# Shaping a nanobody against a molybdopterin synthase subunit

The target is the sulfur carrier subunit of bacterial molybdopterin synthase. The site is a strand with its neighbouring helices and loops.

Target sequence: MKIKVKYFLNFKKISGHSKEELFFKNEEVNVQDVFKVLNNKYQIEYKKVVSTGIVMVNNRSINQLKKENTILKDGDELIILPMISGG

Starting nanobody (VHH): QVQLQESGGGLVQAGGSLRLSCAASGSISGIDEVGWYRQAPGKEREQVAGIASDGSTTYADSVKGRFTISRDNDTVYLQMNSLKPEDTAVYYCAAEEELNIGIPVTIRYWGQGTQVTVSS

Backbone model:
């Protein structure tokens, strides 16, 4: 299963990339699973991101979905924005 | 953090040669494979060559015998000989890192790409 991750502003600096691709062998992957990777690689913690910014899946906020339990599909795009970018 | 920078692209006559370079900034000791990919207009991106950390190499059938991938420290090269117009594409370097943190995952990082144009 392929998940695309995009980073903006300070998250781009922390990760060193504007985007990357994650390939999970599991058939079911949720937002929390993605953040396990981001935390391991970049110390980007889910709780900090949601308190100071926005997590989106395919242009929808996860607050409109099931938050960290939101199930992802192959090719889905997860976007991490700090609050400032939201204007 | 690993960042990839391609160089060596350009315009060349059919039958000519080009050498592409992919320089990695930062340590690549955690990188399990580096590959060269290409994307021609209107086509999907395809892998043309790969080199693993143990030095083993792979090639797409369309480039076997003409392209050679190699690695020297933090730089991966693609020597392209006997170039054909159908080799015209944007060439991308990509690095892959495998993680197992309770969930097996492969992370792929992309370079920005370098244009190769082969004129007849």
């Amino acid at each position: 299963m392929k998940i695309k991750v995009k980073y903006f502003l300070n998250f781009k600096k922390i990760s060193g990339h504007s985007k990357e691709e994650l390939f999970f062998k599991n058939e079911e992957v949720n937002v929390q699973d993605v953040f396990k990777v981001l935390n391991n690689k970049y110390q980007i913690e889910y709780k900090k991101v949601v308190s100071t910014g926005i997590v989106m899946v395919n242009n929808r906020s996860i607050n409109q979905l099931k938050k960290e339990n939101t199930i992802l599909k192959d090719g889905d795009e997860l976007i991490i924005l700090p609050m400032i970018s939201g204007g | 953090q690993v960042q990839l920078q391609e160089s060596g692209g350009g315009l060349v006559q059919a039958g000519g040669s080009l050498r592409l370079s992919c320089a990695a900034s930062g340590s690549i000791s955690g990188i399990d494979e580096v590959g060269w990919y290409r994307q021609a207009p209107g086509k999907e991106r395809e892998q043309v060559a790969g080199i693993a950390s143990d030095g083993s190499t792979t090639y797409a059938d369309s480039v076997k015998g003409r392209f050679t991938i190699s690695r020297d420290n933090d730089t991966v090269y693609l020597q392209m000989n006997s170039l054909k117009p159908e080799d015209t594409a944007v060439y991308y370097c990509a690095a892959e890192e495998e993680l197992n943190i309770g969930i097996p995952v492969t992370i792929r990082y992309w370079g920005q790409g370098t244009q190769v144009t082969v004129s007849s």

All structures and outcomes here are computed rather than measured, so they may be mistaken. Numbering is sequential along each chain, not by an antibody scheme.

The nanobody's third binding loop, CDR3, pairs its backbone with target Glu21, Phe23 and Lys25. Each step mutates the working design, the best nanobody so far.

## Step 1: Glu97Gln

What happens when this CDR3 acid becomes an amide?

Result: Computed binding goes down, so Glu97 stays. It forms a salt bridge with target Lys41, which neutral glutamine cannot do. That probably explains the loss, though the variant cannot be placed reliably on the target.

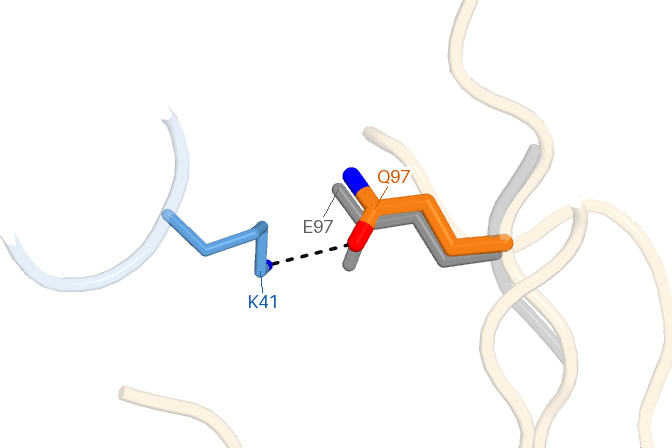
Glu97Gln beside target Lys41, with the old side chain gray, the new one orange and target residues blue. Dashes in these pictures mark polar contacts in a single prediction; the text follows the consensus of the predictions, so the two can differ.

## Step 2: Ile101Asn/Val105Ser/Tyr109Arg

How does a more polar CDR3 fare?

Result: It is a far poorer predicted binder and is dropped. Ile101 lies against target Lys36, Val37 and Asn40, and Val105 against target Leu22, Phe24 and Val37. Tyr109 touches target His17 and hydrogen-bonds to target Lys41. Lost hydrophobic packing is a plausible cause, but the variant's position is uncertain and this step cannot separate the mutations.

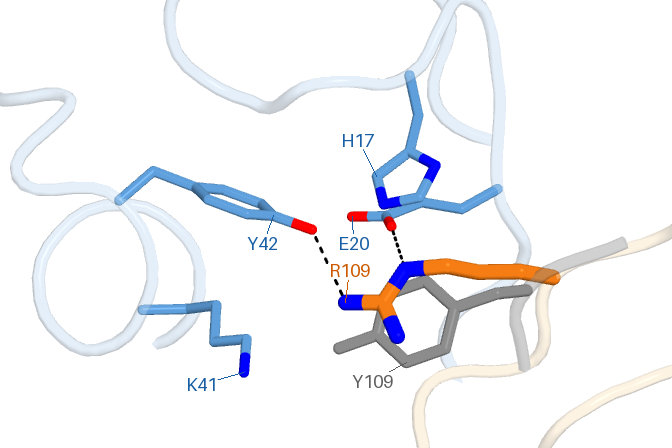
Tyr109Arg with target His17, Glu20, Lys41 and Tyr42.

## Step 3: Ile28Thr/Val34Ile/Pro104Tyr

What do two CDR1 mutations and an aromatic ring in CDR3 do?

Result: Predicted binding is about the same, and none is kept. Positions 28 and 34 make no lasting target contact before or after. Tyrosine at 104 repeats proline's packing and backbone hydrogen bond with target Lys25.

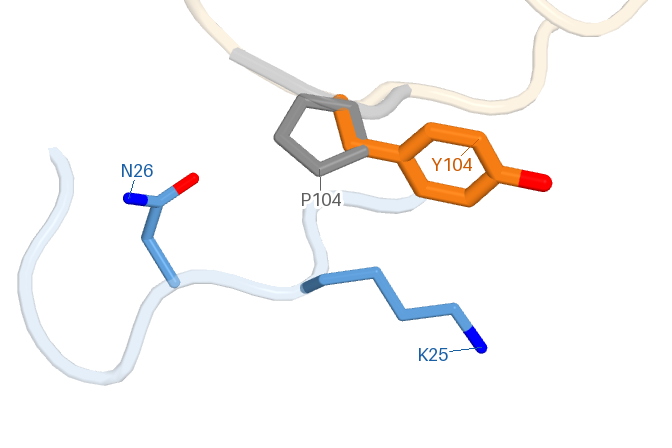
Pro104Tyr with target Lys25 and Asn26.

## Step 4: Val105Ser

What does this CDR3 serine do alone?

Result: Computed binding falls sharply, so Val105 stays. Valine sits on the hydrophobic patch of target Leu22, Phe24 and Val37, which a small, polar serine probably covers poorly. No dependable bound structure emerges. This mutation could by itself account for step 2, though its companions there may also have contributed.

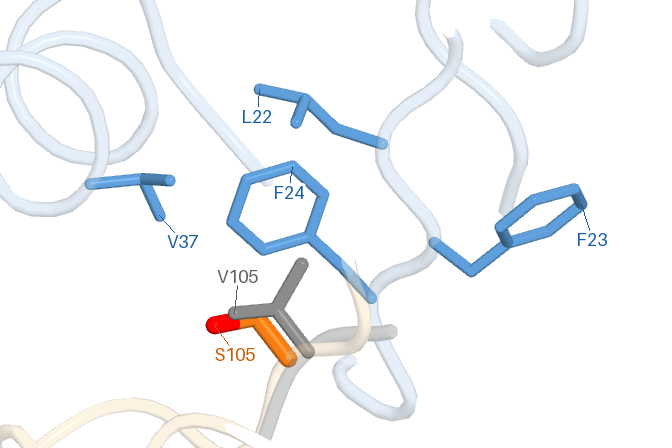
Val105Ser with target Leu22, Phe23, Phe24 and Val37.

## Step 5: Ile101Leu/Ile107Thr/Arg108Gln

What follows from replacing two isoleucines and an arginine in CDR3?

Result: The variant is predicted to bind more weakly and is set aside. Ile107 rests against target Glu20, Leu22, Val37 and Lys41, while Arg108 forms a salt bridge with target Glu21. Threonine is less hydrophobic, glutamine is uncharged, and leucine reshapes position 101. Any could contribute, and the new contacts are uncertain.

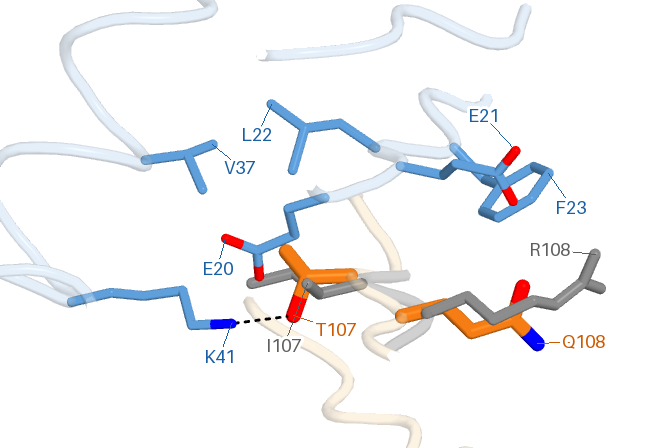
Ile107Thr/Arg108Gln with target Glu20, Glu21, Leu22, Phe23, Val37 and Lys41.

## Step 6: Asp32Asn/Ser56Gly/Asn100Asp

What comes of one mutation in each CDR?

Result: Computed binding barely moves, and the working design stands. None of these residues, old or new, touches the target consistently.

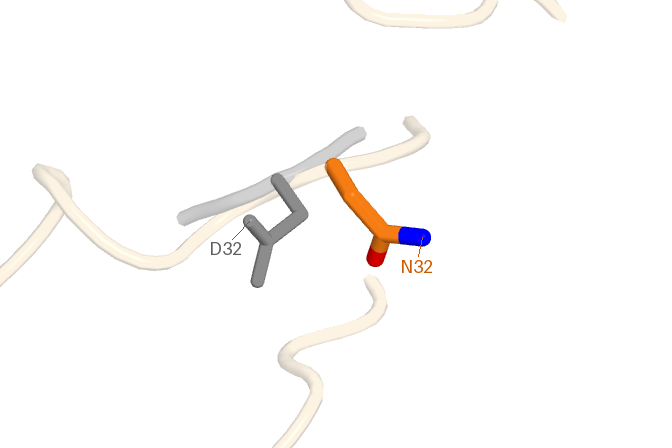
Asp32Asn, with no target residue close enough to draw.

## Step 7: Pro104Glu

How does an acid compare with proline in CDR3?

Result: The variant is predicted to bind more tightly and becomes the working design. Glutamate keeps the packing and backbone hydrogen bond with target Lys25 and adds a salt bridge to it. Since the tyrosine variant in step 3 changed little, the gain probably comes from the complementary charge rather than from removing proline.

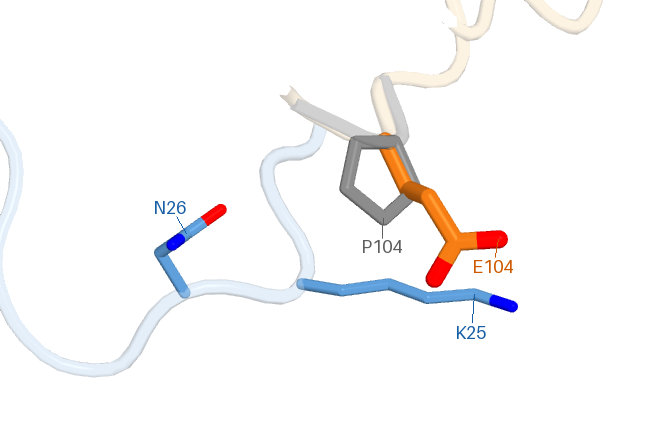
Pro104Glu with target Lys25 and Asn26.

## Step 8: Arg108Lys

What happens when one positive CDR3 residue replaces another?

Result: Lysine makes a poorer predicted binder, so Arg108 stays. The backbone hydrogen bond to target Glu21 and the contact with target Phe23 survive, but the salt bridge to Glu21 disappears. Arginine's longer reach and broad charged tip may meet that acid more easily.

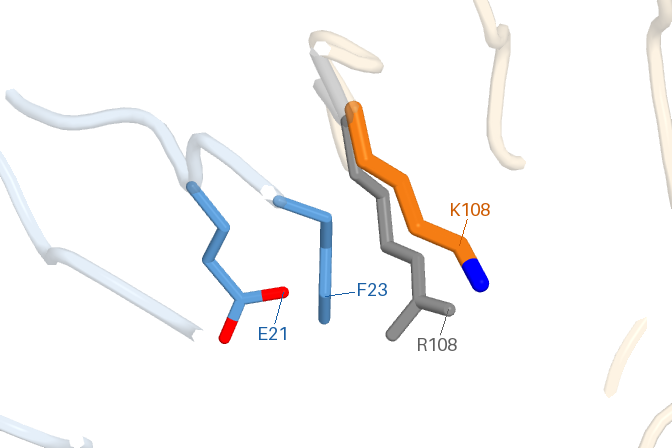
Arg108Lys with target Glu21 and Phe23.

## Step 9: Tyr109Leu

What if an aliphatic side chain replaces the ring at the end of CDR3?

Result: Predicted binding holds roughly level, and leucine is not adopted. It still touches target His17 but cannot hydrogen-bond to target Lys41, suggesting that tyrosine's bond contributes little overall.

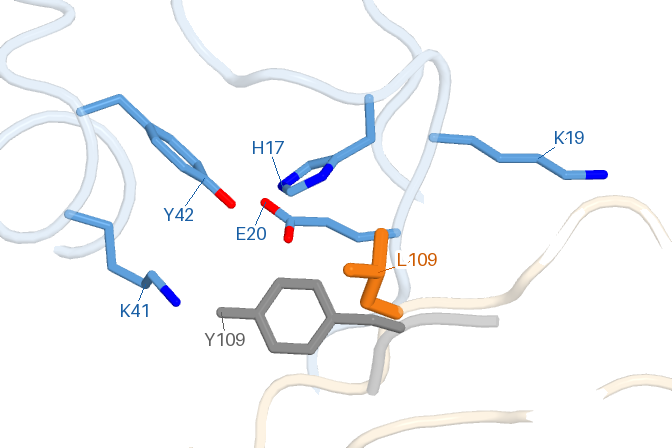
Tyr109Leu with target His17, Lys19, Glu20, Lys41 and Tyr42.

## Step 10: Leu99Ser

How does this CDR3 position respond to a small, polar residue?

Result: There is little change in computed binding, and Leu99 remains. Its packing against target Lys41 gives way to a glancing contact with target Asn40. Unlike Val105, this hydrophobic side chain appears dispensable.

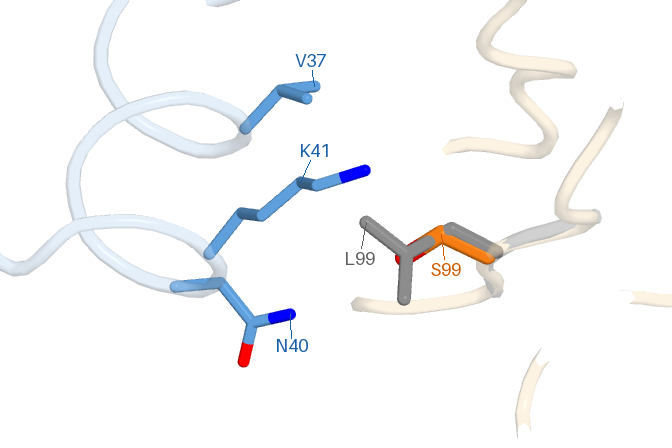
Leu99Ser with target Val37, Asn40 and Lys41.

## Step 11: Asp54Ser

What does removing a CDR2 charge do?

Result: The variant is predicted to bind about as well and is not kept. Neither side chain makes a persistent target contact.

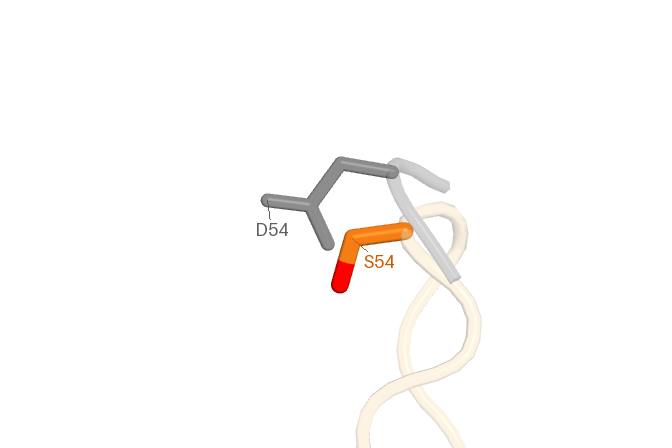
Asp54Ser, with no target residue close enough to draw.

## Step 12: Tyr109Ile

How does isoleucine fare at the end of CDR3?

Result: Computed binding goes up, and Ile109 joins the working design. It gives up the hydrogen bond to target Lys41, keeps contact with target His17 and adds packing against target Glu20. Leucine lacked that added contact, so shape probably matters more than hydrophobicity alone: isoleucine branches closer to the backbone.

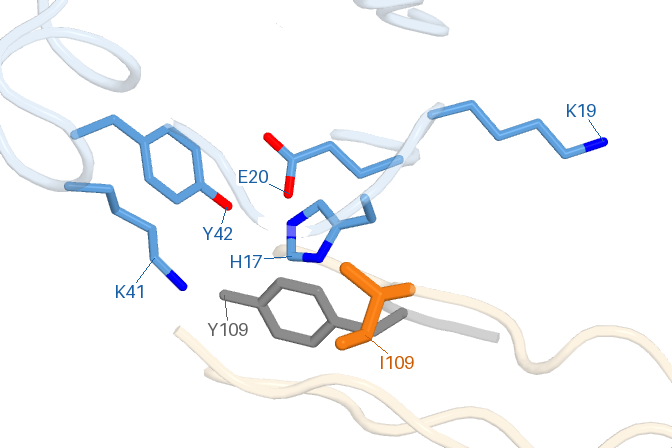
Tyr109Ile with target His17, Lys19, Glu20, Lys41 and Tyr42.

## Step 13: Ile107Val

What happens when this CDR3 side chain is one carbon shorter?

Result: Predicted binding is essentially unchanged, and Ile107 stays. Valine still meets target Leu22 and Lys41 but no longer Glu20 or Val37, and nanobody Gln1 loses contact with target Tyr42. The remaining packing seems sufficient.

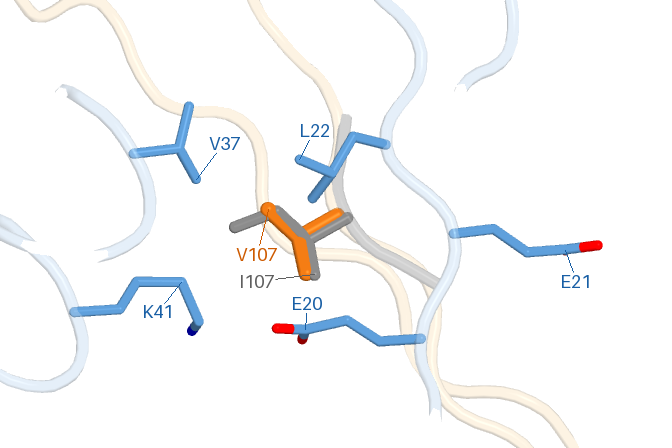
Ile107Val with target Glu20, Glu21, Leu22, Val37 and Lys41.

## Step 14: Ile101Arg

What does a long, positive side chain do at this CDR3 position?

Result: The nanobody is predicted to bind more weakly, so Ile101 is retained. Isoleucine lies along target Lys36, Val37 and Asn40, whereas arginine touches only Asn40. Lost packing is the likely cause, and a positive charge may also suit this lysine-bearing helix poorly.

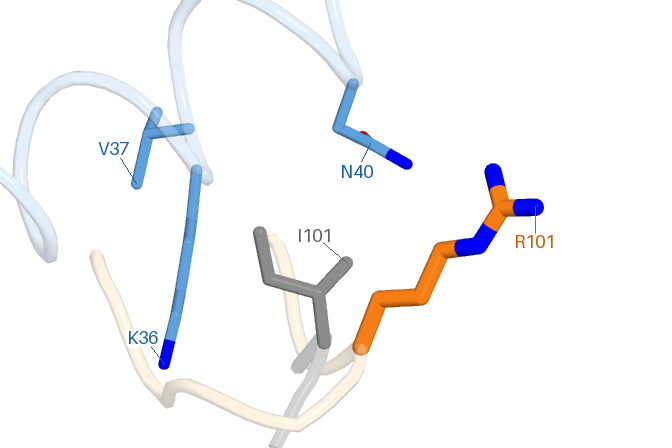
Ile101Arg with target Lys36, Val37 and Asn40.

## Step 15: Ile109Arg

How does arginine compare with isoleucine at the end of CDR3?

Result: Computed binding stays about level, and Ile109 remains. Arginine keeps contact with target His17, hydrogen-bonds to target His17 and Tyr42, and forms a salt bridge with target Glu20. However, it sits near the like charge of target Lys41, and nanobody Ile107 loses contact with target Val37. The gains and costs may cancel.

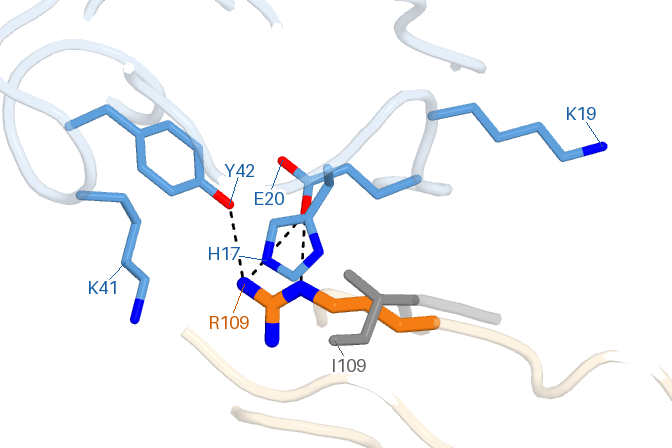
Ile109Arg with target His17, Lys19, Glu20, Lys41 and Tyr42.

## Step 16: Ile103Glu/Val105Phe/Arg108Tyr

What do an acid and two aromatic rings do in CDR3?

Result: This is a much poorer predicted binder, and it is discarded. Ile103 packs against target Phe24, Asp33 and Lys36, where glutamate might be repelled by Asp33. Phenylalanine may crowd the patch that Val105 fills, and tyrosine cannot form Arg108's salt bridge. Without a trustworthy bound structure, these remain possibilities.

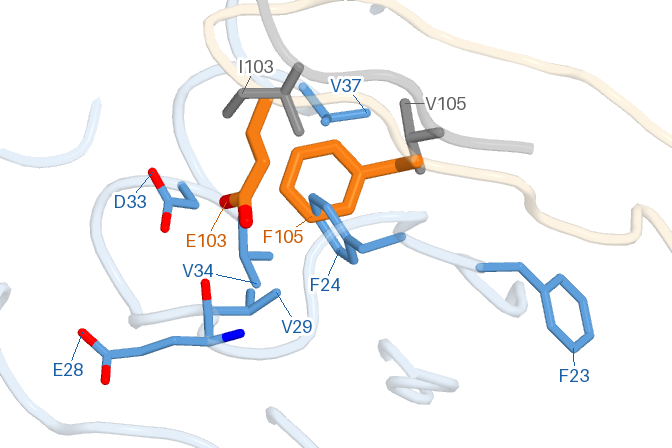
Val105Phe/Ile103Glu laid onto the earlier design's pose, with target residues including Phe23, Phe24, Asp33 and Val37.

## Step 17: Ile101Leu/Thr106Pro/Ile107Pro

How does CDR3 respond to a leucine and adjacent prolines?

Result: Computed binding drops steeply, leaving the working design as it was. Thr106 shares a backbone hydrogen bond with target Phe23. Proline lacks a backbone NH and restricts the chain, so it could disrupt both strand pairing and the packing at 107. The variant has no reliable placement, and no single mutation can be blamed.

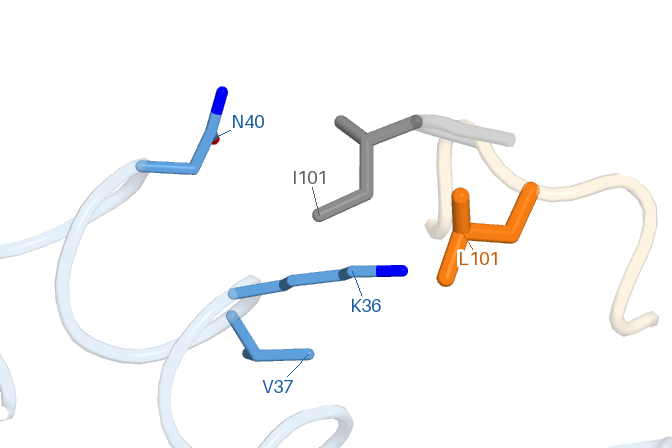
Ile101Leu laid onto the earlier design's pose, with target Lys36, Val37 and Asn40.

## Step 18: Val34Ile/Glu96Asp/Ile107Phe

What comes of a larger CDR1 residue with a shorter acid and an aromatic ring in CDR3?

Result: The variant is a better predicted binder, and all three mutations are kept. Positions 34 and 96 make no stable target contact before or after. Phe107 retains target Leu22, Val37 and Lys41 and trades Glu20 for hydrophobic Leu38. Nanobody Leu99 and Ile103 also gain contact with target Val37.

Meanwhile, nanobody Gln1 loses its hydrogen bond to target Ile14 and its contact with target Tyr42, and Val105 loses target Phe23. Fuller hydrophobic packing by Phe107 is a plausible explanation for the gain, but no variant isolates it.

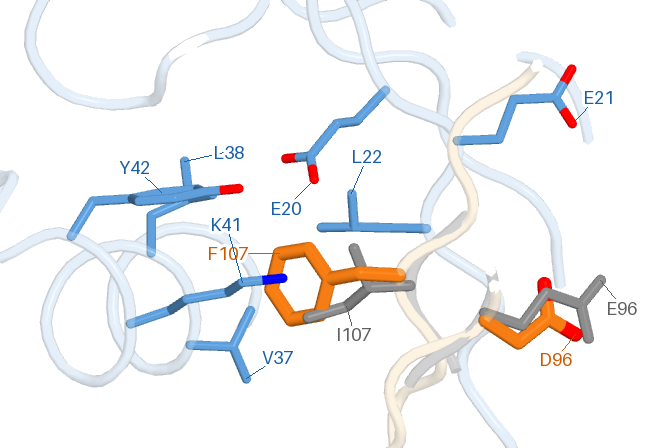
Ile107Phe/Glu96Asp with target residues including Glu20, Leu22, Val37, Leu38 and Lys41.

## The final design

The best design carries Val34Ile/Glu96Asp/Pro104Glu/Ile107Phe/Tyr109Ile. It is predicted to bind far more tightly than the start, and its interface is modelled with confidence.

Final sequence: QVQLQESGGGLVQAGGSLRLSCAASGSISGIDEIGWYRQAPGKEREQVAGIASDGSTTYADSVKGRFTISRDNDTVYLQMNSLKPEDTAVYYCAADEELNIGIEVTFRIWGQGTQVTVSS

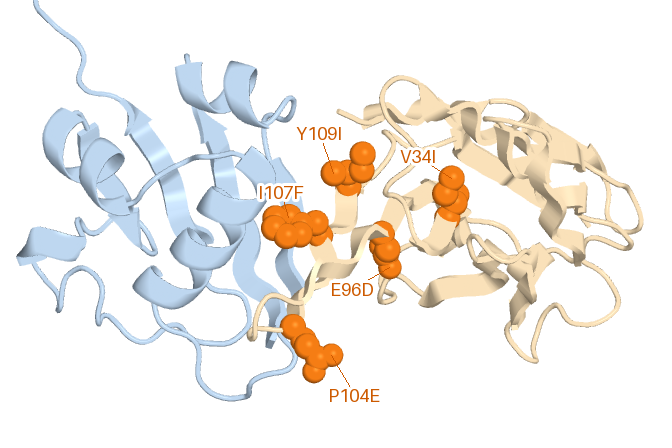
The final complex, with the target pale blue, the nanobody pale orange and side chains that differ from the start as orange spheres.

## What this target wants

The predictions favor a CDR3 whose backbone at 104, 106 and 108 pairs with the target, while hydrophobic side chains cover the surface around target Leu22, Phe24 and Val37. That means isoleucine at 101 and 103, valine at 105, and a hydrophobic residue at 107, phenylalanine in the best design. Isoleucine is favored at 109, though arginine does about as well.

Around this core, they favor complementary charges: Glu97 for target Lys41 and Glu104 for target Lys25. Arginine is preferred to lysine at 108, although its salt bridge to target Glu21 is absent from the final model.

They argue against serine at 105, arginine at 101 and glutamine at 97. Prolines at 106 and 107, an acid at 103 and a bulky ring at 105 also look risky, but were tried only in combinations. Mutations confined to positions off the interface make little predicted difference.